Computed substitutions in a nanobody against a receiver-domain protein from Mycobacteriales

The target is a Cyclic-phosphate processing Receiver domain-containing protein from Mycobacteriales, and the binder is a nanobody of 124 residues. The structures here, and every effect on binding, come from a structure prediction model's scoring of the interface; nothing is measured. Residues are numbered sequentially along each chain shown, not by an antibody scheme.

Target sequence: MAPDVVGNRLKFSGRSAPVPVLSPPMKLFVDDLRDPPDTTWTVVRTSAEALEILRSGVLVTDLSLDHDLGGDDTSRPVVLYLAEYGGWPAIVRVHSANPVGIEWLTGMVERYGPGVSR

Starting binder sequence: QVQLVESGGGLVQPGGSLRLSCAASGFDLDGYNVAWFRQAPGKEREGVSWLLVNGAFTTYVDSVKDRFTISRHNANNTVYLQMNMLKPEDTAIYYCAASRTNSLRAPQSKFDYWGQGTQVTVSS

This is the structural model for those sequences.
Amino acid sequence: MAPDVVGNRLKFSGRSAPVPVLSPPMKLFVDDLRDPPDTTWTVVRTSAEALEILRSGVLVTDLSLDHDLGGDDTSRPVVLYLAEYGGWPAIVRVHSANPVGIEWLTGMVERYGPGVSR
Amino acid sequence: QVQLVESGGGLVQPGGSLRLSCAASGFDLDGYNVAWFRQAPGKEREGVSWLLVNGAFTTYVDSVKDRFTISRHNANNTVYLQMNMLKPEDTAIYYCAASRTNSLRAPQSKFDYWGQGTQVTVSS
């Protein structure tokens, strides 16, 4: 059963009572090059795109982070945003190959977030 | 038998509104990232609006933000683009496209299914 969509809102059919229309929960994969393991993930390619999602109020249940996002971009602003404002996804993973990036991301998620899942 | 068909284009005055339709047959749009692209004369095709798989998120190119709204009506397997406050620079052929790729603002190279296009002309 798939609801109608109007902008960033789901609309379920039925008129017996108004139901608030919210975005469905999201699994967010942050990586400039690689694709996620399956199609249940939404992919963003930059820190700015990830922040667009997080600031929108969409419920993000899973977050998987690469560190290096091309050029000078990294996922550090995403983690800093969450450390500042909260709203951590319940499940956070790090999938980077950069050992310094892994240590930084993991340290922040452990210190301020739910810890890193595997 | 997989087909996307756009309709609703036409001539409209600046400040006017149009609603484009993209009807799908042979598959359910619900399972696809659906996007509108446009190509103005002498320009490269550009993304306009994206509706992620299962309606998880919608996004827009900055130039149409707050003027255009993408929506999906599942009963008729159709995606719409409501275009308000139209400007001459919105003049283009508008294309509907679908992809199984679930990336935000996916580029045209990620889309496998395309409609034929519908002309929108904004002119006094």

The site poses a mixed chemical problem. The target offers nonpolar side chains (Val5, Met26, Val43, Val44, Ile53), strand backbone with open hydrogen-bonding groups, and two acids, Glu49 and Glu52, on a helix. A binder has to cover the first, pair with the second and balance the charge of the third. In the starting model, CDR2 of the binder lies over Met26, Ile53 and Val58 of the target, CDR3 runs beside Val43, and framework residues 70 to 74 pair with the target's first strand. This design is the first baseline.

The first round puts glycine in place of Ala56 and valine in place of Thr58, both in CDR2. As a result of this pair, predicted affinity toward the target is neither gained nor lost, and the baseline stays. Ala56 makes only marginal contact, while Thr58 packs on target Gly7 and hydrogen-bonds to Asn8. Val58 has no steady contact, as its side chain cannot hydrogen-bond. The pose shifts: binder Asn54 reaches Met26 and Thr42, but Thr59 loses its hydrogen bond to Glu52. Gains and losses plausibly offset each other.

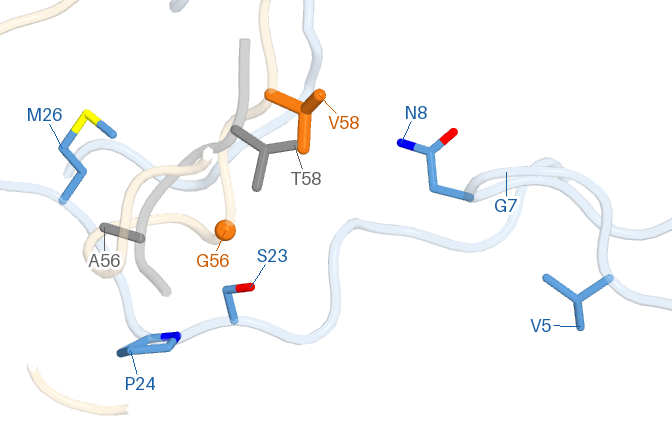
Close-up of glycine in place of Ala56 and valine in place of Thr58, with target residues Val5, Gly7, Asn8, Ser23, Pro24 and Met26. Here and below, any dashes link polar atoms that lie close in one sampled model; a bond that most other predictions lack is treated as absent in the text.

The next round moves to CDR3. Change: tyrosine in place of Arg100 and leucine in place of Asn102. Effect on the binder's predicted hold on the target: much looser, so the baseline stays. Arg100 only grazes target Thr39. Asn102 does more: its side chain hydrogen-bonds to Thr42 and to the backbone of Trp41, and its backbone pairs with that of Val43. The model does not place either new residue with confidence. Leucine cannot replace the side-chain hydrogen bonds, a likely part of the loss, though the share due to Tyr100 is unknown.

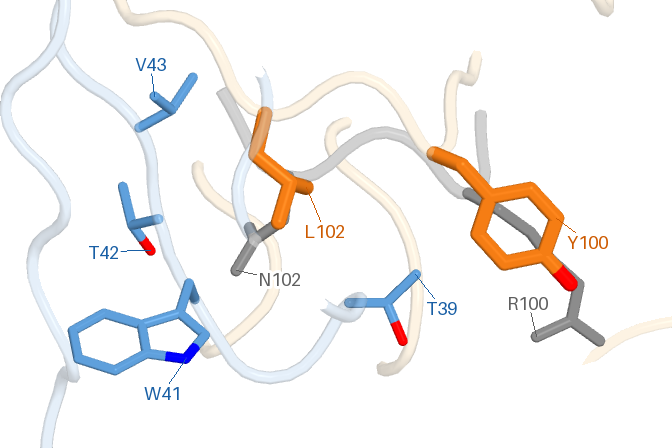
Close-up of tyrosine in place of Arg100 and leucine in place of Asn102, with target residues Thr39, Trp41, Thr42 and Val43.

Tryptophan in place of Thr59 is then paired with valine in place of Asn102. The computed outcome of this pair is a large loss of binding to the target, and the baseline is unchanged. In the baseline, Thr59 of CDR2 hydrogen-bonds to target Glu52, and Asn102 holds the Trp41 to Val43 stretch. Neither replacement settles into a reliable position. Valine, like leucine, lacks a polar group to offer here, but the round does not separate its effect from that of the bulky Trp59.

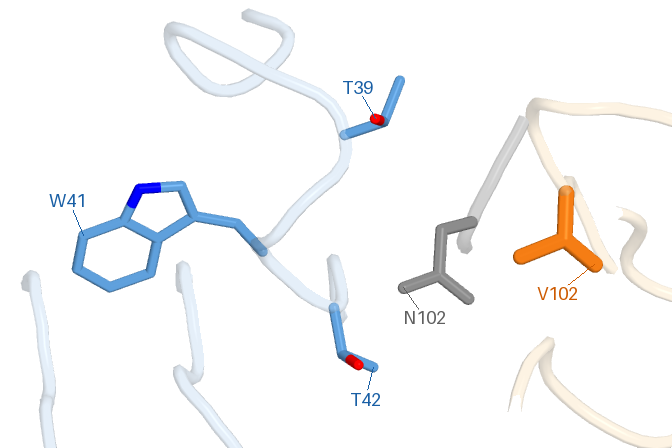
Close-up of valine in place of Asn102, laid onto the earlier design's pose, with target residues Thr39, Trp41 and Thr42.

The following round places isoleucine at Phe57 and asparagine at Ser103. The double variant's predicted affinity for the target decreases, and the baseline stays. Phe57, in CDR2, packs on target Met26, Glu52, Ile53, Ser56 and Val58; Ser103, in CDR3, merely brushes Val43. The new contacts are not resolved with confidence. Isoleucine is nonpolar but smaller than phenylalanine and not aromatic, so it may cover this broad patch less well. Asn103 may also contribute.

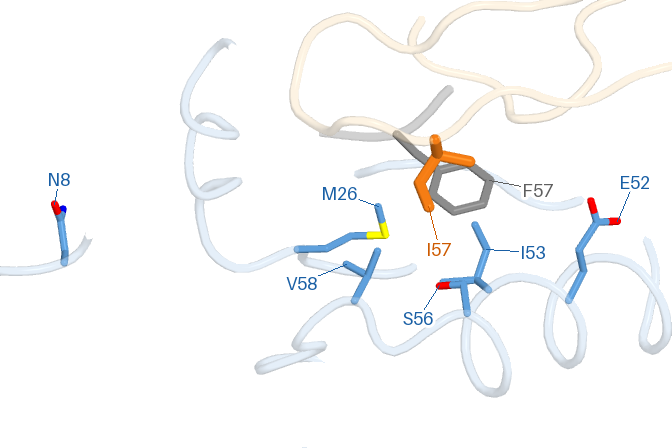
Close-up of isoleucine in place of Phe57, with target residues Asn8, Met26, Glu52, Ile53, Ser56 and Val58.

One substitution comes next: proline in place of Asn102. For this change, the model expects binding to fall, and the baseline stays. With nothing else altered, the loss belongs to position 102. Proline has no polar side chain to hydrogen-bond with the target around Trp41 and Thr42, which probably accounts for some of it. The variant's own contacts are too uncertain to describe.

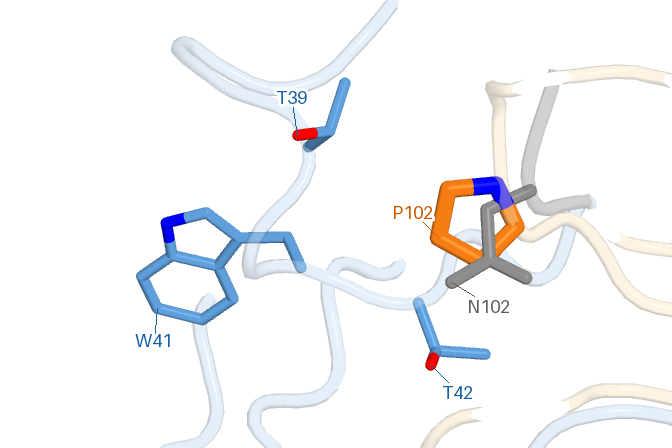
Close-up of proline in place of Asn102, with target residues Thr39, Trp41 and Thr42.

Back in CDR2, alanine replaces Asn54 and serine replaces Thr58. As a result of these two substitutions, predicted affinity toward the target is gained, and the pair becomes the new baseline. Asn54 had little contact beyond a touch on Pro24; Ala54 packs on target Met26, a nonpolar match that may help. Ser58 has no steady contact in this model, whereas Thr58 had several. Nearby, the backbones of binder Gly55 and target Pro24 now pair, and the Asn102 side chain turns from Trp41 and Thr42 to the backbone of Thr39. The two substitutions' shares are not separated.

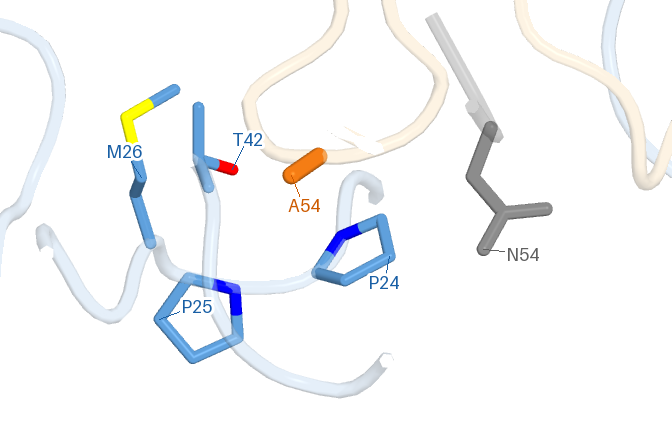
Close-up of alanine in place of Asn54, with the old binder laid onto the new pose and target residues Pro24, Pro25, Met26 and Thr42.

Change: threonine in place of Asp28 in CDR1, and valine in place of Ser103 in CDR3. Effect on the binder's predicted hold on the target: much tighter, and both substitutions enter the baseline. Ser103 lies close to target Val43 and Arg45 without real packing; Val103 packs on Val43, nonpolar against nonpolar, a plausible source of gain. Position 28 has no steady contact before or after, so the contacts do not show what Thr28 adds. Ser58 also comes to pack on target Gly7.

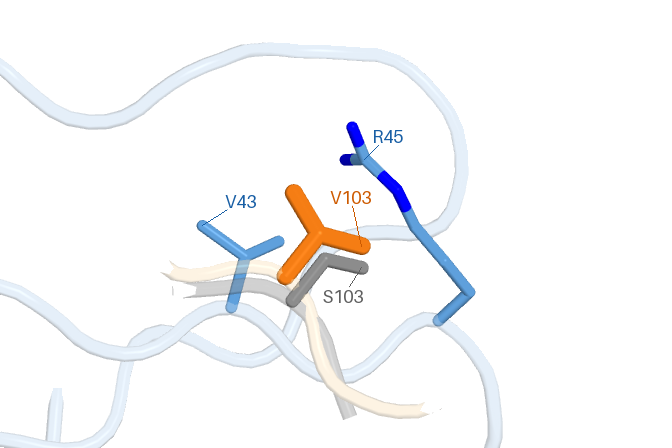
Close-up of valine in place of Ser103, with target residues Val43 and Arg45.

Tryptophan in place of Leu51 is combined with leucine in place of Phe57. The modelled outcome is a large loss of binding to the target, and the baseline stays. Trp51 does gain packing on target Val5, where Leu51 had only a faint contact with Gly7. Leu57, however, keeps just loose touches on Asn8, Ile53, Ser56 and Val58, and Thr59 loses its hydrogen bond to Glu52. The smaller, non-aromatic side chain at 57 may fill the patch poorly, though Trp51 could share the blame.

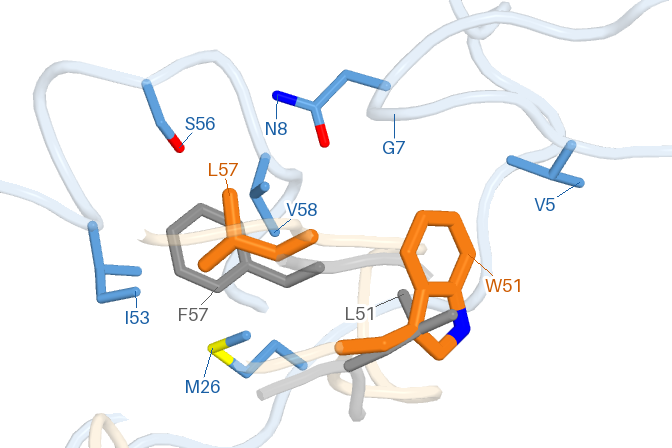
Close-up of leucine in place of Phe57 and tryptophan in place of Leu51, with target residues Val5, Gly7, Asn8, Met26, Ile53, Ser56 and Val58.

Valine now replaces Ala54, and glutamine replaces Phe57. The variant's predicted affinity for the target drops sharply, leaving the baseline as it is. Ala54 packs on target Met26, and Phe57 on Asn8, Glu52, Ile53, Ser56 and Val58. Neither new side chain is confidently placed. Polar glutamine is a poor substitute for an aromatic ring over Ile53 and Val58, which may explain part of the drop; the effect of Val54 is not isolated.

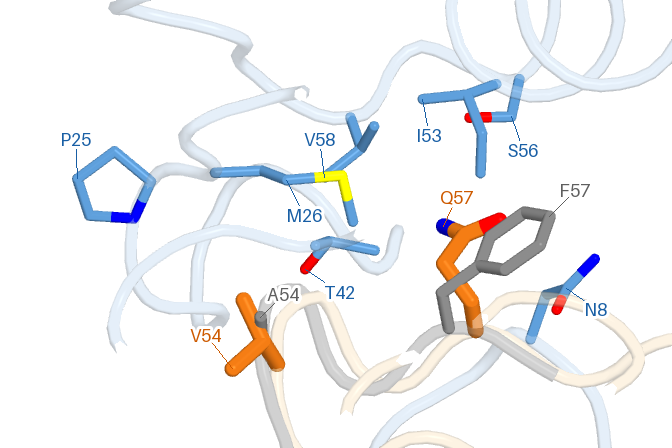
Close-up of glutamine in place of Phe57 and valine in place of Ala54, with target residues Asn8, Pro25, Met26, Thr42, Ile53, Ser56 and Val58.

For phenylalanine in place of Val103, alone, the model expects binding to fall, and the baseline holds. Phe103 still packs on target Val43 and adds Arg45, so the listed contacts do not explain the result. The larger ring may simply fit less comfortably.

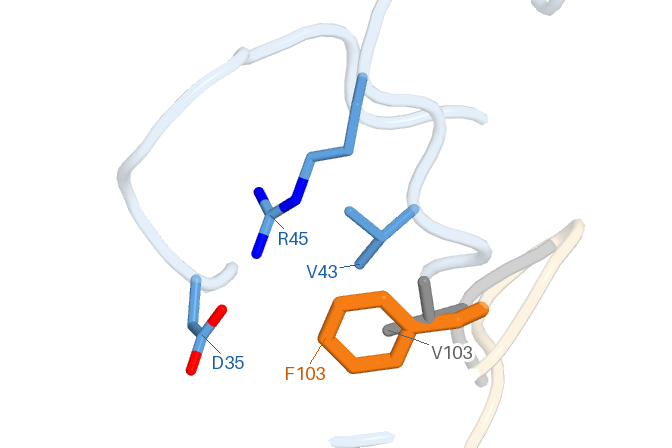
Close-up of phenylalanine in place of Val103, with target residues Asp35, Val43 and Arg45.

The next pair is valine in place of Ala56 and glutamate in place of Arg105. As a result, predicted affinity toward the target is lost by a wide margin, and the baseline stays. Ala56 packs on target Val19; Arg105, in CDR3, packs on Glu49 and forms a salt bridge with Glu52. Glutamate reverses the charge and would face those acids with repulsion, a likely contributor. The new contacts are unresolved, and the part played by Val56 is unknown.

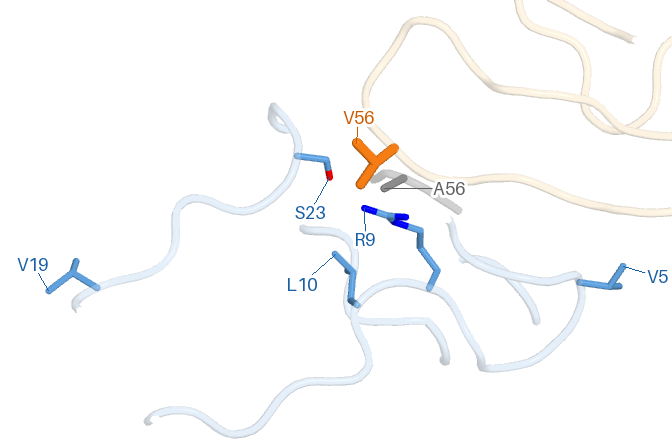
Close-up of valine in place of Ala56, with target residues Val5, Arg9, Leu10, Val19 and Ser23.

Change: lysine in place of Val53 and tyrosine in place of Val103. Effect on the binder's predicted hold on the target: much looser, with no change to the baseline. Val53, in CDR2, packs on target Pro24, and Lys53 scarcely reaches it. Tyr103 packs on Val43 and Arg45 and hydrogen-bonds to Arg45, and binder Asn74 gains hydrogen bonds to Pro3 and Asp4. These additions do not rescue the variant. Charged lysine suits a nonpolar contact badly, which may matter, but the pair is not separated.

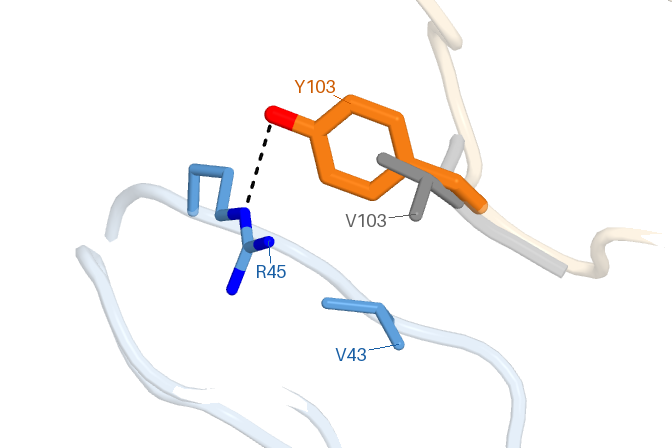
Close-up of tyrosine in place of Val103, with target residues Val43 and Arg45.

Glycine in place of Phe57 stands alone in its round. The computed outcome is a large loss of binding to the target, and the baseline stays. Here position 57 is isolated: glycine has no side chain to cover Asn8, Glu52, Ile53, Ser56 and Val58 of the target, the probable reason for the loss.

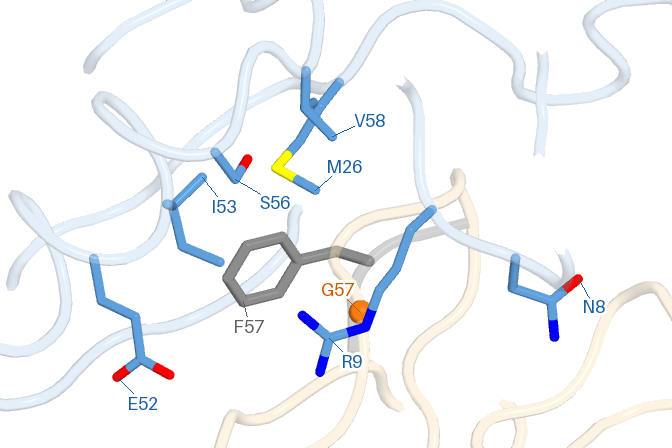
Close-up of glycine in place of Phe57, with target residues Asn8, Arg9, Met26, Glu52, Ile53, Ser56 and Val58.

Isoleucine in place of Val53 is also a single change. The variant's predicted affinity for the target decreases, and the baseline stays. Ile53 loses the steady packing on target Pro24. Around it, Ala54 leaves Met26, the Gly55 backbone parts from that of Pro24, and His73 leaves Asp4, while Ala56 gains Leu10 and Asn74 gains hydrogen bonds to the backbones of Ala2 and Pro3. Isoleucine is as nonpolar as valine, so its slightly greater size may be what disturbs this edge.

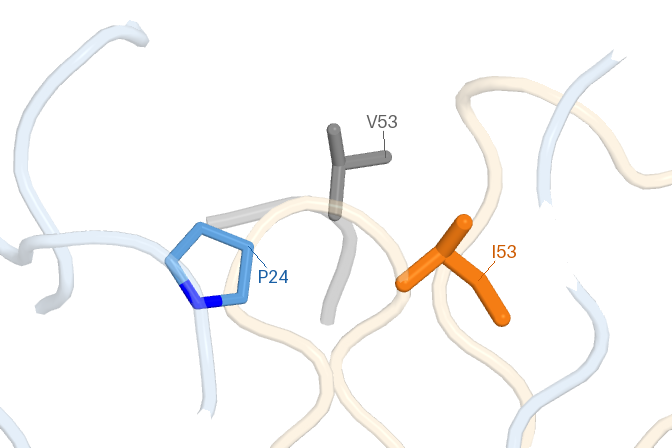
Close-up of isoleucine in place of Val53, with target residue Pro24.

For histidine in place of Val53 together with tyrosine in place of Thr59, the model expects binding to fall steeply, and the baseline stays. His53 gains contacts: it packs on target Pro24 and Met26, and its side chain hydrogen-bonds to the Pro24 backbone. Tyr59 packs on Glu52 but loses the hydrogen bond that Thr59 makes there. The pose shifts, and Ser58 gives up its packing on Gly7 and its hydrogen bonds to Asn8. The larger side chains may force that shift, at a cost the local gains do not repay.

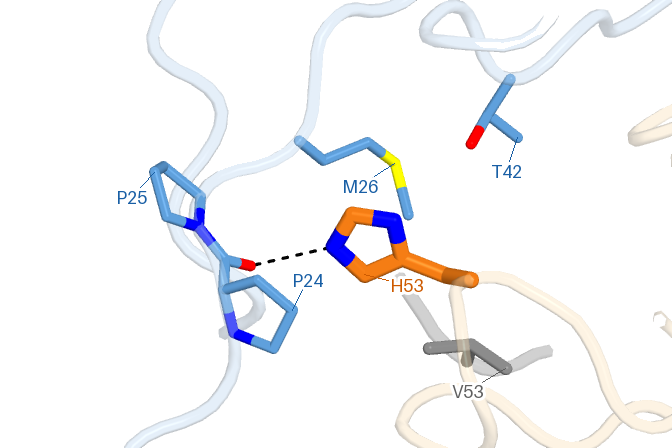
Close-up of histidine in place of Val53, with target residues Pro24, Pro25, Met26 and Thr42.

Two phenylalanines follow in CDR3, in place of Asn102 and Leu104. As a result of this pair, predicted affinity toward the target is lost, and the baseline stays. Both keep the backbone pairing with target Val43. Phe102 packs on Asp35, Pro36, Thr39 and Val43, and Phe104 widens Leu104's packing to include Thr42 and Glu52. Yet the Asn102 side chain's hydrogen bond to the Thr39 backbone is gone, as is Val103's packing on Val43. Losing that polar group may outweigh the added surface, though the pair hides each share.

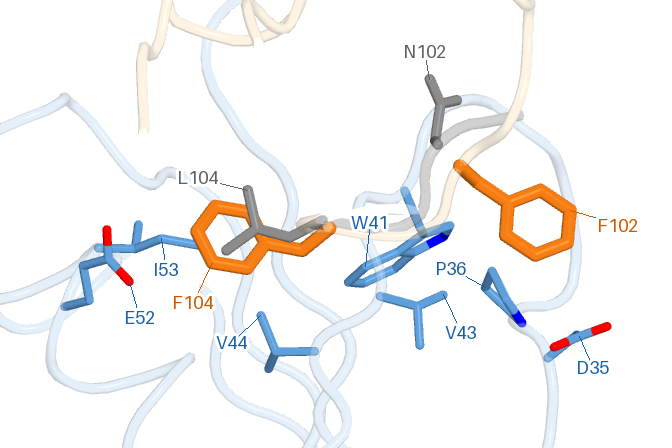
Close-up of phenylalanine in place of Leu104 and of Asn102, with target residues Asp35, Pro36, Trp41, Val43, Val44, Glu52 and Ile53.

Change: glutamine in place of Gly55, alone. Effect on the binder's predicted hold on the target: tighter, and Gln55 joins the baseline. Gly55 pairs through its backbone with target Pro24; Gln55 gives that up and packs on Met26, taking over from Ala54. Ala56 gains Leu10, the Asn74 backbone hydrogen-bonds to Asp4, and the Asn102 side chain returns from Thr39 to the Trp41 backbone. The added side chain, where glycine has none, may be what helps.

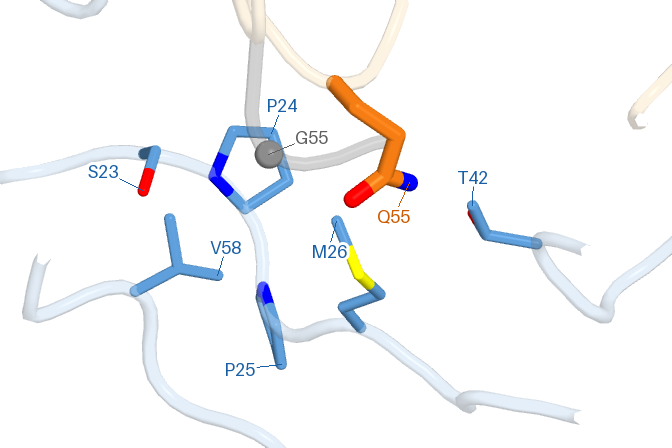
Close-up of glutamine in place of Gly55, with target residues Ser23, Pro24, Pro25, Met26, Thr42 and Val58.

This last baseline is the best design overall, predicted to bind far better than the start. It carries Thr28, Ala54, Gln55, Ser58 and Val103.

Final binder sequence: QVQLVESGGGLVQPGGSLRLSCAASGFTLDGYNVAWFRQAPGKEREGVSWLLVAQAFSTYVDSVKDRFTISRHNANNTVYLQMNMLKPEDTAIYYCAASRTNVLRAPQSKFDYWGQGTQVTVSS

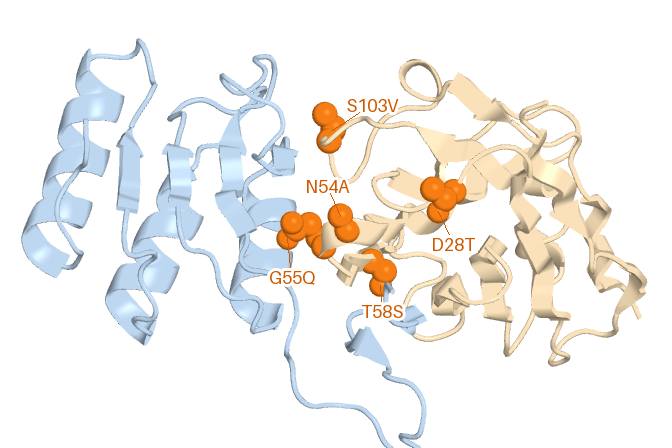
The whole final complex, target in pale blue and binder in pale orange, with the side chains that differ from the start as orange spheres.

Taken together, the predictions favor a binder that keeps a large aromatic side chain at position 57, over the target's Ile53 and Val58. Glycine there is costly by itself, and isoleucine, leucine and glutamine each appear in losing pairs. They favor asparagine at 102, whose side chain hydrogen-bonds to the target backbone near Trp41: proline alone loses, and leucine, valine and phenylalanine lose in company. At 103 a compact nonpolar valine against Val43 looks best; phenylalanine alone is worse, and tyrosine fails within a pair. At 53 valine is favored over isoleucine, and less certainly over lysine or histidine.

Against Glu52, the models favor threonine at 59 and a positive charge at 105, though both positions were changed only in pairs. Near Met26, glutamine at 55 is supported on its own, and alanine at 54 less directly. Serine at 58 and threonine at 28 arrive in improving pairs, so their own worth stays open. What the predictions advise against is trading Asn102's polar side chain for a nonpolar one, shrinking Phe57, and, more tentatively, setting a negative charge before the target's acids. They also caution that extra contacts alone do not promise tighter predicted binding.